The surface this binder covers on the DUF6894 family protein from Ancylobacter runs from a group of strands across to a neighbouring helix. Aromatic and other nonpolar side chains line it, with acidic residues and loops around the edges.

Target sequence: MPIYSFKWSGEELPTEVDLPDEHAAWSEAVMTLGQMLRELDGSFPTEGELEMEVQSETGATVGWISVKTGKGRPPSTHQE

The starting design is a 74-residue minibinder: SRRLRRRLLIYLGFFAMAVKEQGKGDIAPEVAAIRKGIDPREALERLYARYKDDPMLAAVVRMLMRLVEELEAQ

The predicted pose of the binder on its target:
């Protein structure tokens, strides 16, 4: 079973997880981050940032999720 | 439960990174104890006492406590 790595920006040691494919690894990352934000129960700082990257066993990036909070009006609408 | 332990380790990594980025001391002994399962509740109680005045860090410690309780119940 392939091994994927979940690493927070600034973290020393990534978490390695056996998952069947990239879709499973990405779904796990999304669910884990979403659950963590929910469990923080609004305590995340008003000016903060966090990022988690998912990598395959070969070191290729599967994807990443970034959450940024800020005071005041946000910058222009986020565009793709 | 592999999923519960996975979540514990991911949340613990977040906690350690957050403490380090805020320059709020050395928690390597507590992190190692929790990863190894050596008196993890005692380590988490020490972390809670140290960081209870930081709402985010306190919330993460409580999440870790719940996960450890669930893992020990299995």
């Amino acid at each position: 079973m392939p091994i994927y790595s979940f690493k927070w920006s600034g973290e020393e040691l990534p978490t390695e997880v056996d998952l069947p494919d990239e879709h499973a690894a990405w779904s796990e990352a999304v669910m884990t981050l979403g659950q963590m934000l929910r469990e923080l129960d609004g305590s995340f700082p008003t000016e903060g940032e966090l990022e988690m990257e998912v990598q395959s066993e070969t070191g290729a990036t599967v994807g990443w999720i970034s959450v940024k909070t800020g005071k005041g009006r946000p910058p222009s609408t986020h565009q793709e | 439960s592999r999923r519960l332990r996975r979540r514990l380790l991911i949340y613990l990594g977040f906690f350690a990174m957050a403490v380090k980025e805020q320059g709020k001391g050395d928690i390597a002994p507590e992190v190692a104890a929790i990863r190894k399962g050596i008196d993890p509740r005692e380590a988490l109680e020490r972390l809670y006492a140290r960081y209870k005045d930081d709402p985010m860090l306190a919330a993460v410690v409580r999440m870790l406590m719940r996960l450890v309780e669930e893992l020990e119940a299995q």

The binder's first helix lies against the target's F6, W8, T15, T32, M36 and L50, and reaches the glutamates E12 and E28. Its fourth helix covers the target's E39, L40, S43 and F44. All structures and binding outcomes here are computed, and none has been tested by experiment.

Each step mutates the best design so far, which I call the reference. Mutated residues always belong to the binder, and the partners they touch belong to the target.

Step 1 combines R3->K, R7->H and M17->Q in the first helix. R3 forms a salt bridge with the target's E28, R7 grazes Q35, and M17 rests against G10. From what the model says, this set likely diminishes binding a great deal. The variant has no reliable placement on the target, so there are no new contacts to read and no way to pick a culprit.

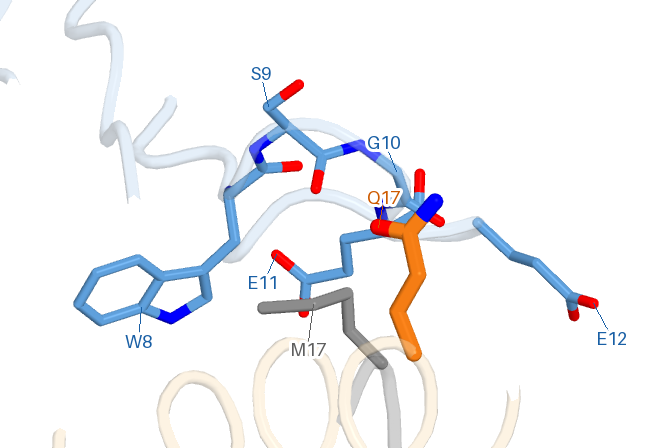
M17->Q, overlaid on the earlier design's pose near the target's W8 to E12, with the old side chain gray, the new one orange and target residues blue. Only one of the repeated predictions is pictured each time, with dashes for its possible hydrogen bonds; the discussion ignores those that don't recur across predictions.

Step 2 makes Y11->G, K20->T and R35->G. Y11 lies against the target's M36, K20 pairs with E12, and R35, in the second helix, only brushes L13. I'd flag this one as probably far looser than the reference. G11 hardly reaches M36, and the other two positions hold no lasting contact. Although R7 picks up a salt bridge with the target's E28, losing a ring and a charge pair while adding two helix-weakening glycines plausibly costs more.

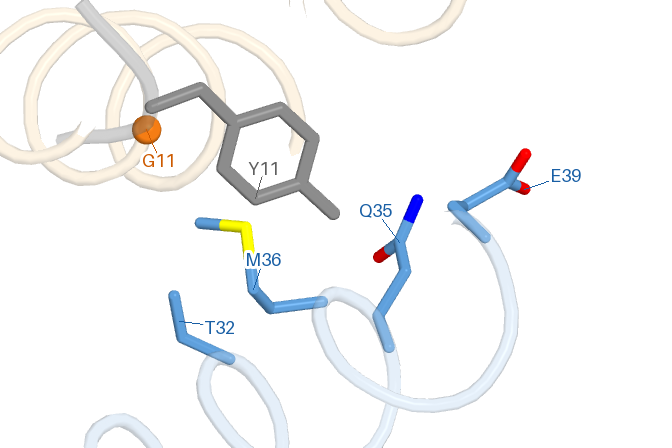
Y11->G beside the target's T32, Q35, M36 and E39.

Step 3 pairs F14->R with R66->L. F14 sits among the target's W8, M36 and L50, while R66, in the fourth helix, forms a salt bridge with E39. The resulting binder is predicted to grip much less firmly, and the model cannot settle on a pose. Either mutation could be responsible, since one puts a charge into a greasy patch and the other removes a charge opposite a glutamate.

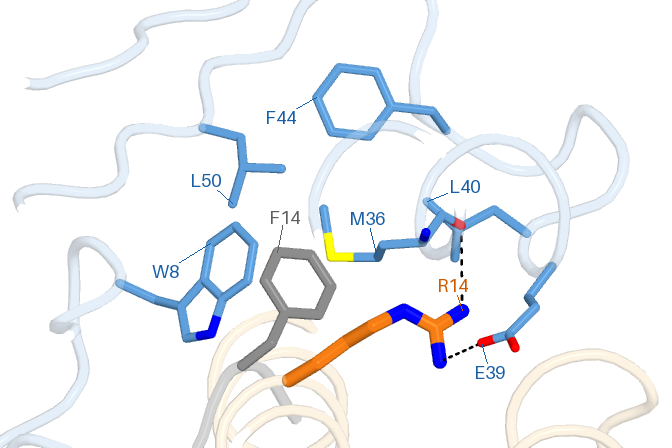
F14->R with the target's W8, M36, F44 and L50.

Step 4 tries R3->V and F14->M, at the positions that meet the target's E28 and its W8, M36 and L50, respectively. According to the model, these likely have no real effect on binding, so the starting design remains the reference. V3 loses the salt bridge, while M14 keeps all three nonpolar partners. A flexible methionine can apparently stand in for the ring, and R3 may be dispensable because the binder's R6 also pairs with E28.

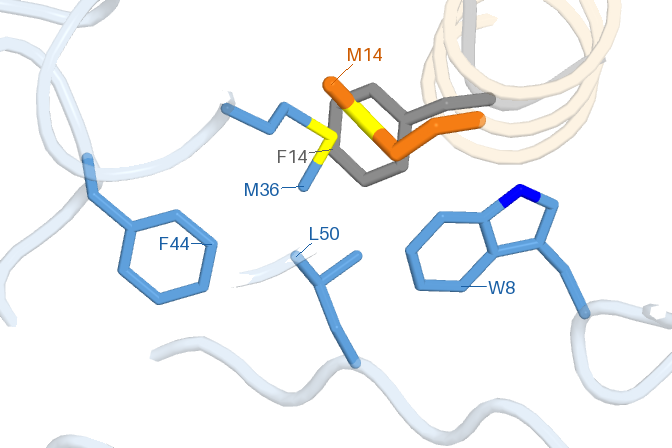
F14->M among the target's W8, M36, F44 and L50.

Step 5 changes the fourth helix with A59->N, M63->A and E69->R. A59 touches the target's L40, M63 lies against E39, and E69 has no regular partner. This comes out as probably tighter than the reference, and all three mutations carry forward. N59 still touches L40 and adds hydrogen bonds to that residue's backbone and to S43. A63 keeps the E39 contact, and R69 makes none. An amide suits the exposed polar groups where the target's helix gives way to a loop, so N59 is the most visible explanation, though it is not tested alone.

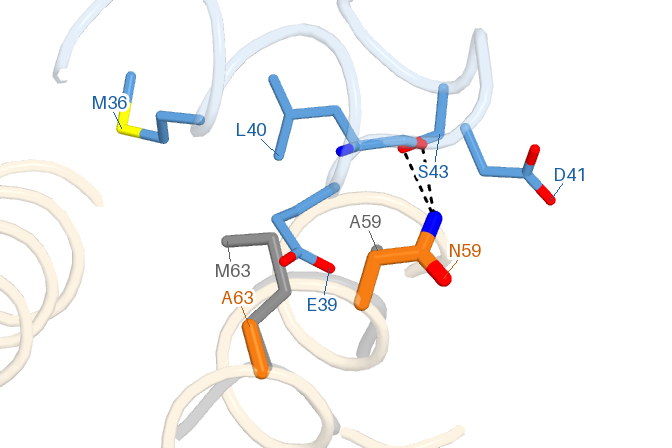
A59->N and M63->A near the target's M36, E39, L40 and S43.

Step 6 brings M17->K and V60->L. M17 rests on the target's G10, and V60, in the fourth helix, only just reaches L40. Together they yield a binder expected to grip more firmly, which becomes the new reference. K17 lies along W8, S9 and G10, and L60 nestles against both M36 and L40. The binder's Y11 also gains a hydrogen bond to the backbone of the target's M36. Leucine's extra reach probably fills a gap, while lysine offers a long nonpolar stem and a charge suited to an acidic loop. Their separate shares are unknown.

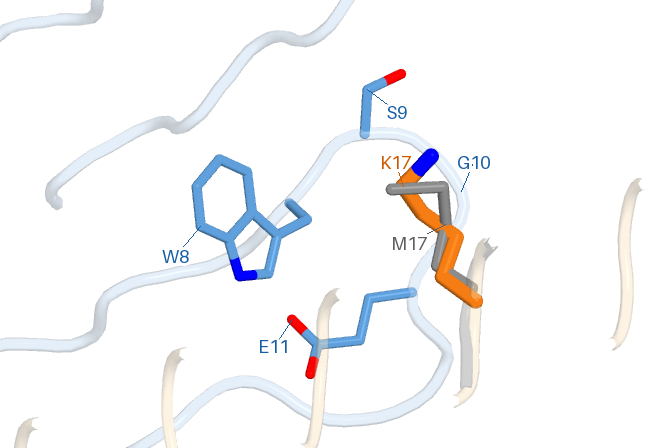
M17->K alongside the target's W8, S9, G10 and E11.

Step 7 makes R2->A and Q22->E, both in the first helix. In the current reference R2 forms a salt bridge with the target's D18, while Q22 has no consistent contact. Predicted binding is essentially unchanged, and neither mutation is kept. A2 gives up the bridge and E22 finds no partner. A charge pair at the tip of a helix is probably exposed enough to water that it adds little.

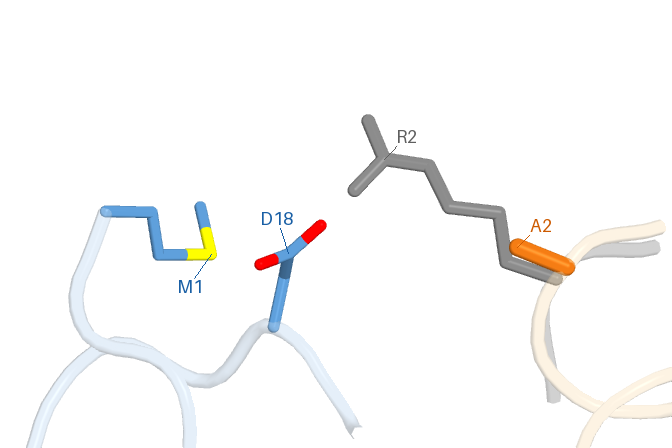
R2->A near the target's M1 and D18.

Step 8 combines E21->D in the first helix with L60->F. E21 skims the target's S9 and G10, and L60 sits against M36 and L40. I'd flag the pair as probably much looser than the reference. F60 keeps the same partners and D21 has none, while the binder's I10 loses the target's T15 and K17 loses G10. The bulkier ring may shift how the first helix sits, although aspartate is also a poorer helix former than glutamate.

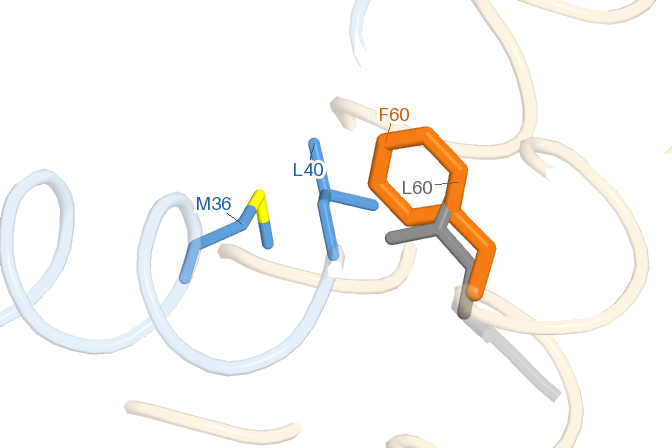
L60->F against the target's M36 and L40.

Step 9 takes R2->A again, now with K36->R in the second helix. R2 pairs with the target's D18, and the binder's K36 has no stable contact. This binder is modelled to hold on about as firmly as the reference, which stays in place. Neither new residue engages the target, supporting the idea that the D18 bridge is optional.

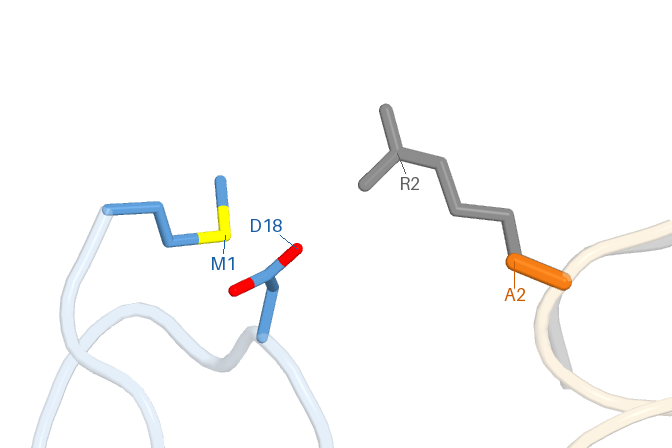
R2->A with the target's D18 and M1.

Step 10 makes L9->I, E21->K and N59->A. L9 touches the target's T15, E21 skims S9 and G10, and N59 hydrogen bonds to S43 and the L40 backbone. From what the model says, binding likely drops sharply. I9 keeps T15, K21 has no partner, and A59 touches L40 without either hydrogen bond. The binder's K17 also slips off the target's W8 and G10. The result fits a useful role for N59, but the first-helix mutations may contribute too.

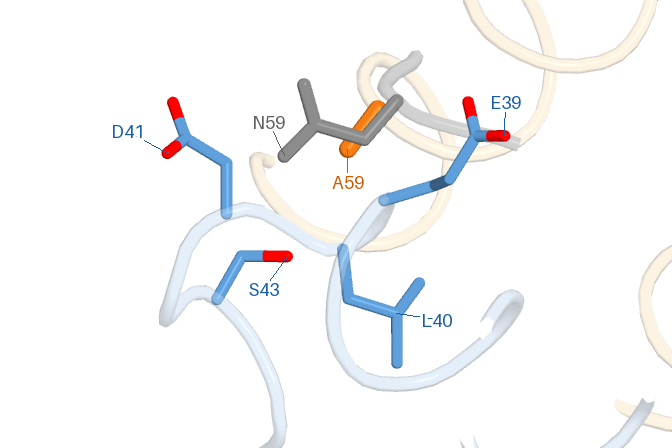
N59->A beside the target's E39, L40, D41 and S43.

Step 11 groups R7->K, F14->L and L60->F. R7 now rests on the target's Q35, F14 on W8, M36 and L50, and L60 on M36 and L40. The set is probably far looser than the reference, and no dependable pose emerges. Since L60->F already appears in one poor variant, this does not establish that leucine is unsuitable at position 14.

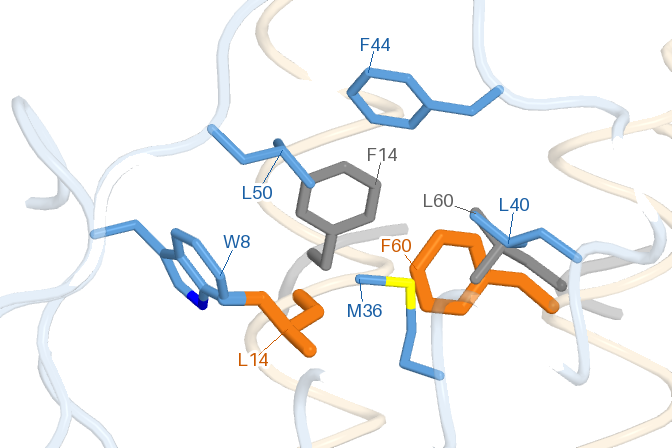
F14->L and L60->F around the target's W8, M36, L40 and L50.

Step 12 makes I10->F, K20->T and L60->F. I10 is surrounded by the target's F6, W8, T15 and T32, and has a backbone hydrogen bond to W8. K20 pairs with E12, and L60 touches M36 and L40. The predicted grip is much weaker, again without a trustworthy pose. A ring could overcrowd the space around position 10, but both companion mutations come from other poor variants, so that remains a guess.

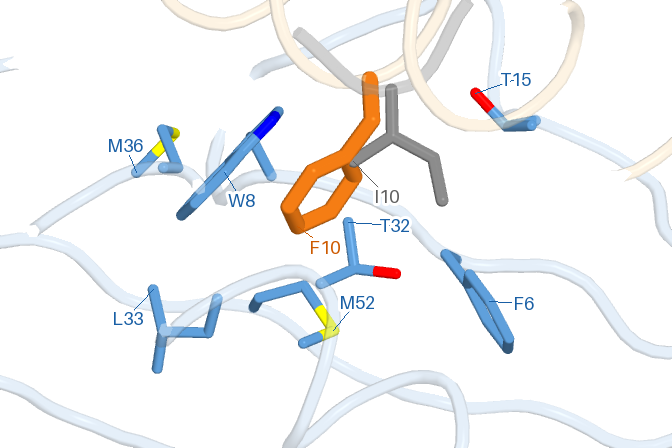
I10->F among the target's F6, W8, T15 and T32.

Step 13 tries A28->S in the second helix with R62->K and M65->Q in the fourth. None of the old residues stays in touch with the target. The model suggests no meaningful effect on binding, and the reference is retained. The replacements make no steady contacts either, which is probably why they are tolerated.

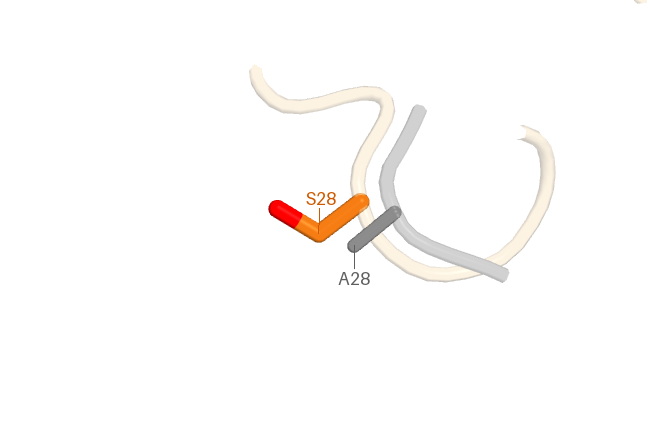
A28->S, with no target residue close enough to be drawn.

Step 14 pairs R7->N with N59->M. R7 leans on the target's Q35, and N59 makes its hydrogen bonds to L40 and S43. I'd flag this as probably looser than the reference. N7 hydrogen bonds to T32, while M59 touches L40 and D41 but loses the polar links. Extra nonpolar bulk seems a poor substitute for the amide, though shortening R7 may also matter.

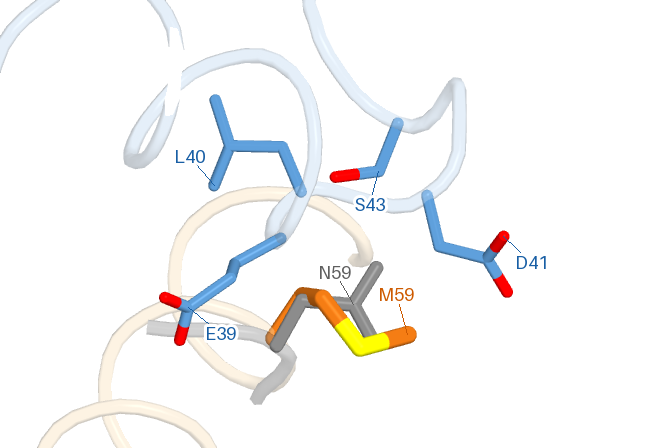
N59->M near the target's E39, L40, D41 and S43.

Step 15 revisits those positions with R7->Q and N59->D, again replacing the residues that meet the target's Q35 and its L40 and S43. This yields a binder expected to grip far less firmly. Q7 lies against T32, and the binder's R3 loses its bridge to the target's E28. D59 keeps the S43 hydrogen bond and still touches L40, but no longer bonds to its backbone. Aspartate cannot donate a hydrogen bond to a carbonyl as asparagine can, and it puts negative charge near the target's E39 and D41. That is a plausible cause, with position 7 still a confounder.

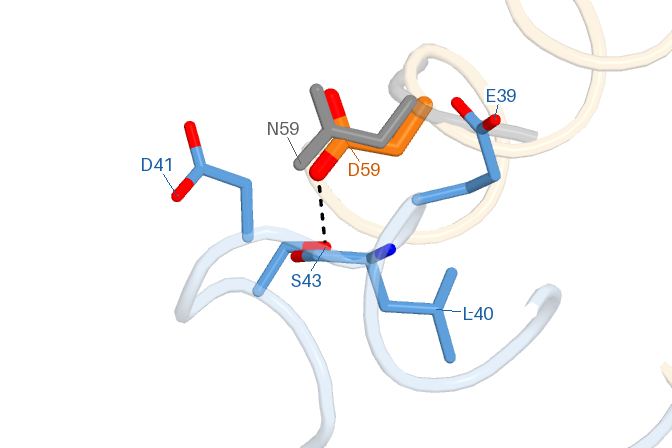
N59->D next to the target's E39, L40, D41 and S43.

Step 16 makes L9->G, Y11->T and P55->N. L9 touches the target's T15, and P55, in the fourth helix, grazes S43. Y11 by now lies across T32, M36 and E39, hydrogen bonding to E39 and the M36 backbone. The model points to a large loss of binding. G9 has a backbone hydrogen bond to T15, N55 still only grazes S43, and T11 scarcely reaches T32 and M36. The binder's M56 also loses the target's L40. Threonine's hydroxyl apparently cannot replace tyrosine's reach, and glycine may loosen the helix.

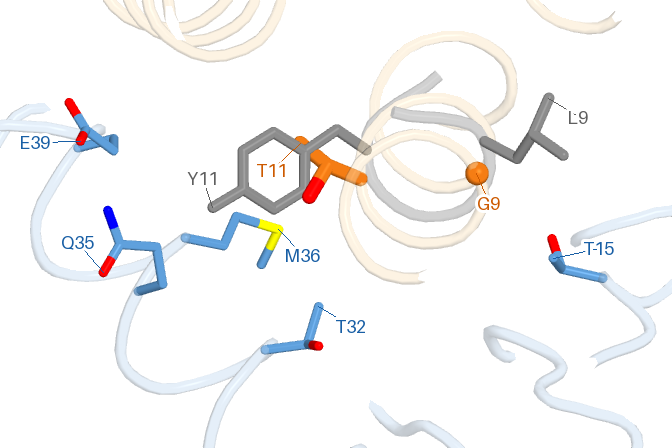
Y11->T and L9->G with the target's T15, T32, M36 and E39.

Step 17 combines Y11->F, G13->S and K20->R. Y11 has its ring contacts and hydrogen bonds on the target's helix, G13 lightly touches W8 and E11, and K20 pairs with E12. This is probably looser than the reference. F11 covers T32, Q35, M36 and E39 but makes no hydrogen bonds. S13 bonds to W8, E11 and T15, and R20 trades the salt bridge for a bond to the G10 backbone. The binder's L9 and I10 both lose the target's T15. The new hydrogen bonds seem not to repay what is lost, perhaps because serine nudges the helix off the strands.

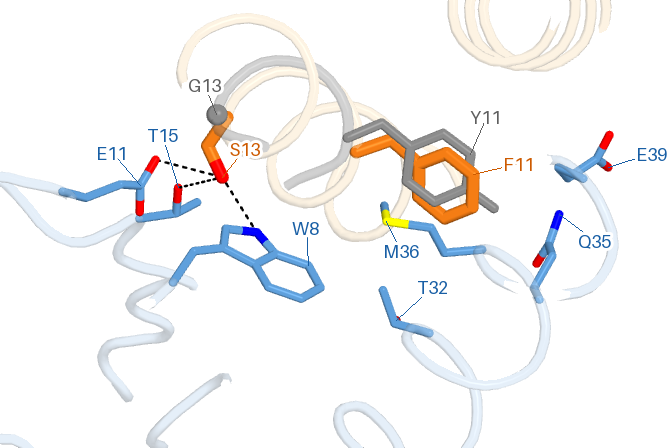
Y11->F and G13->S near the target's W8, E11, T15, M36 and E39.

The best design overall comes from step 6 and carries M17->K, A59->N, V60->L, M63->A and E69->R. Its interface is modelled with confidence, and it is predicted to bind better than the starting design.

Final sequence: SRRLRRRLLIYLGFFAKAVKEQGKGDIAPEVAAIRKGIDPREALERLYARYKDDPMLANLVRALMRLVRELEAQ

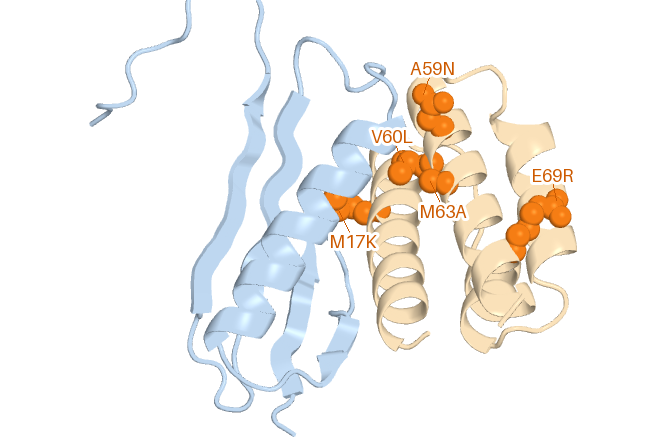
The final complex, with the target pale blue, the binder pale orange and the side chains that differ from the start as orange spheres.

For this target, the predictions favor a nonpolar centre bordered by hydrogen bonds and positive charge, though most evidence comes from grouped mutations. On the binder's first helix, that means isoleucine at 10 against the target's F6, W8, T15 and T32, and phenylalanine or methionine at 14 against W8, M36 and L50. Tyrosine at 11 supplies both a ring and a hydroxyl for the target's M36 and E39. On the fourth helix, they favor asparagine at 59 for the target's L40 backbone and S43, and leucine at 60 for M36 and L40.

Around the rim, the favored design has lysines at 17 and 20 along the target's W8 to E12 stretch, and arginines at 6, 7 and 66 facing its E28, Q35 and E39. The binder's R2 and R3 look more negotiable. The predictions argue against a charge at 14, small residues at 11, phenylalanine at 60, new glycines within the helices, and replacing the amide at 59, whether with a nonpolar or an acidic side chain.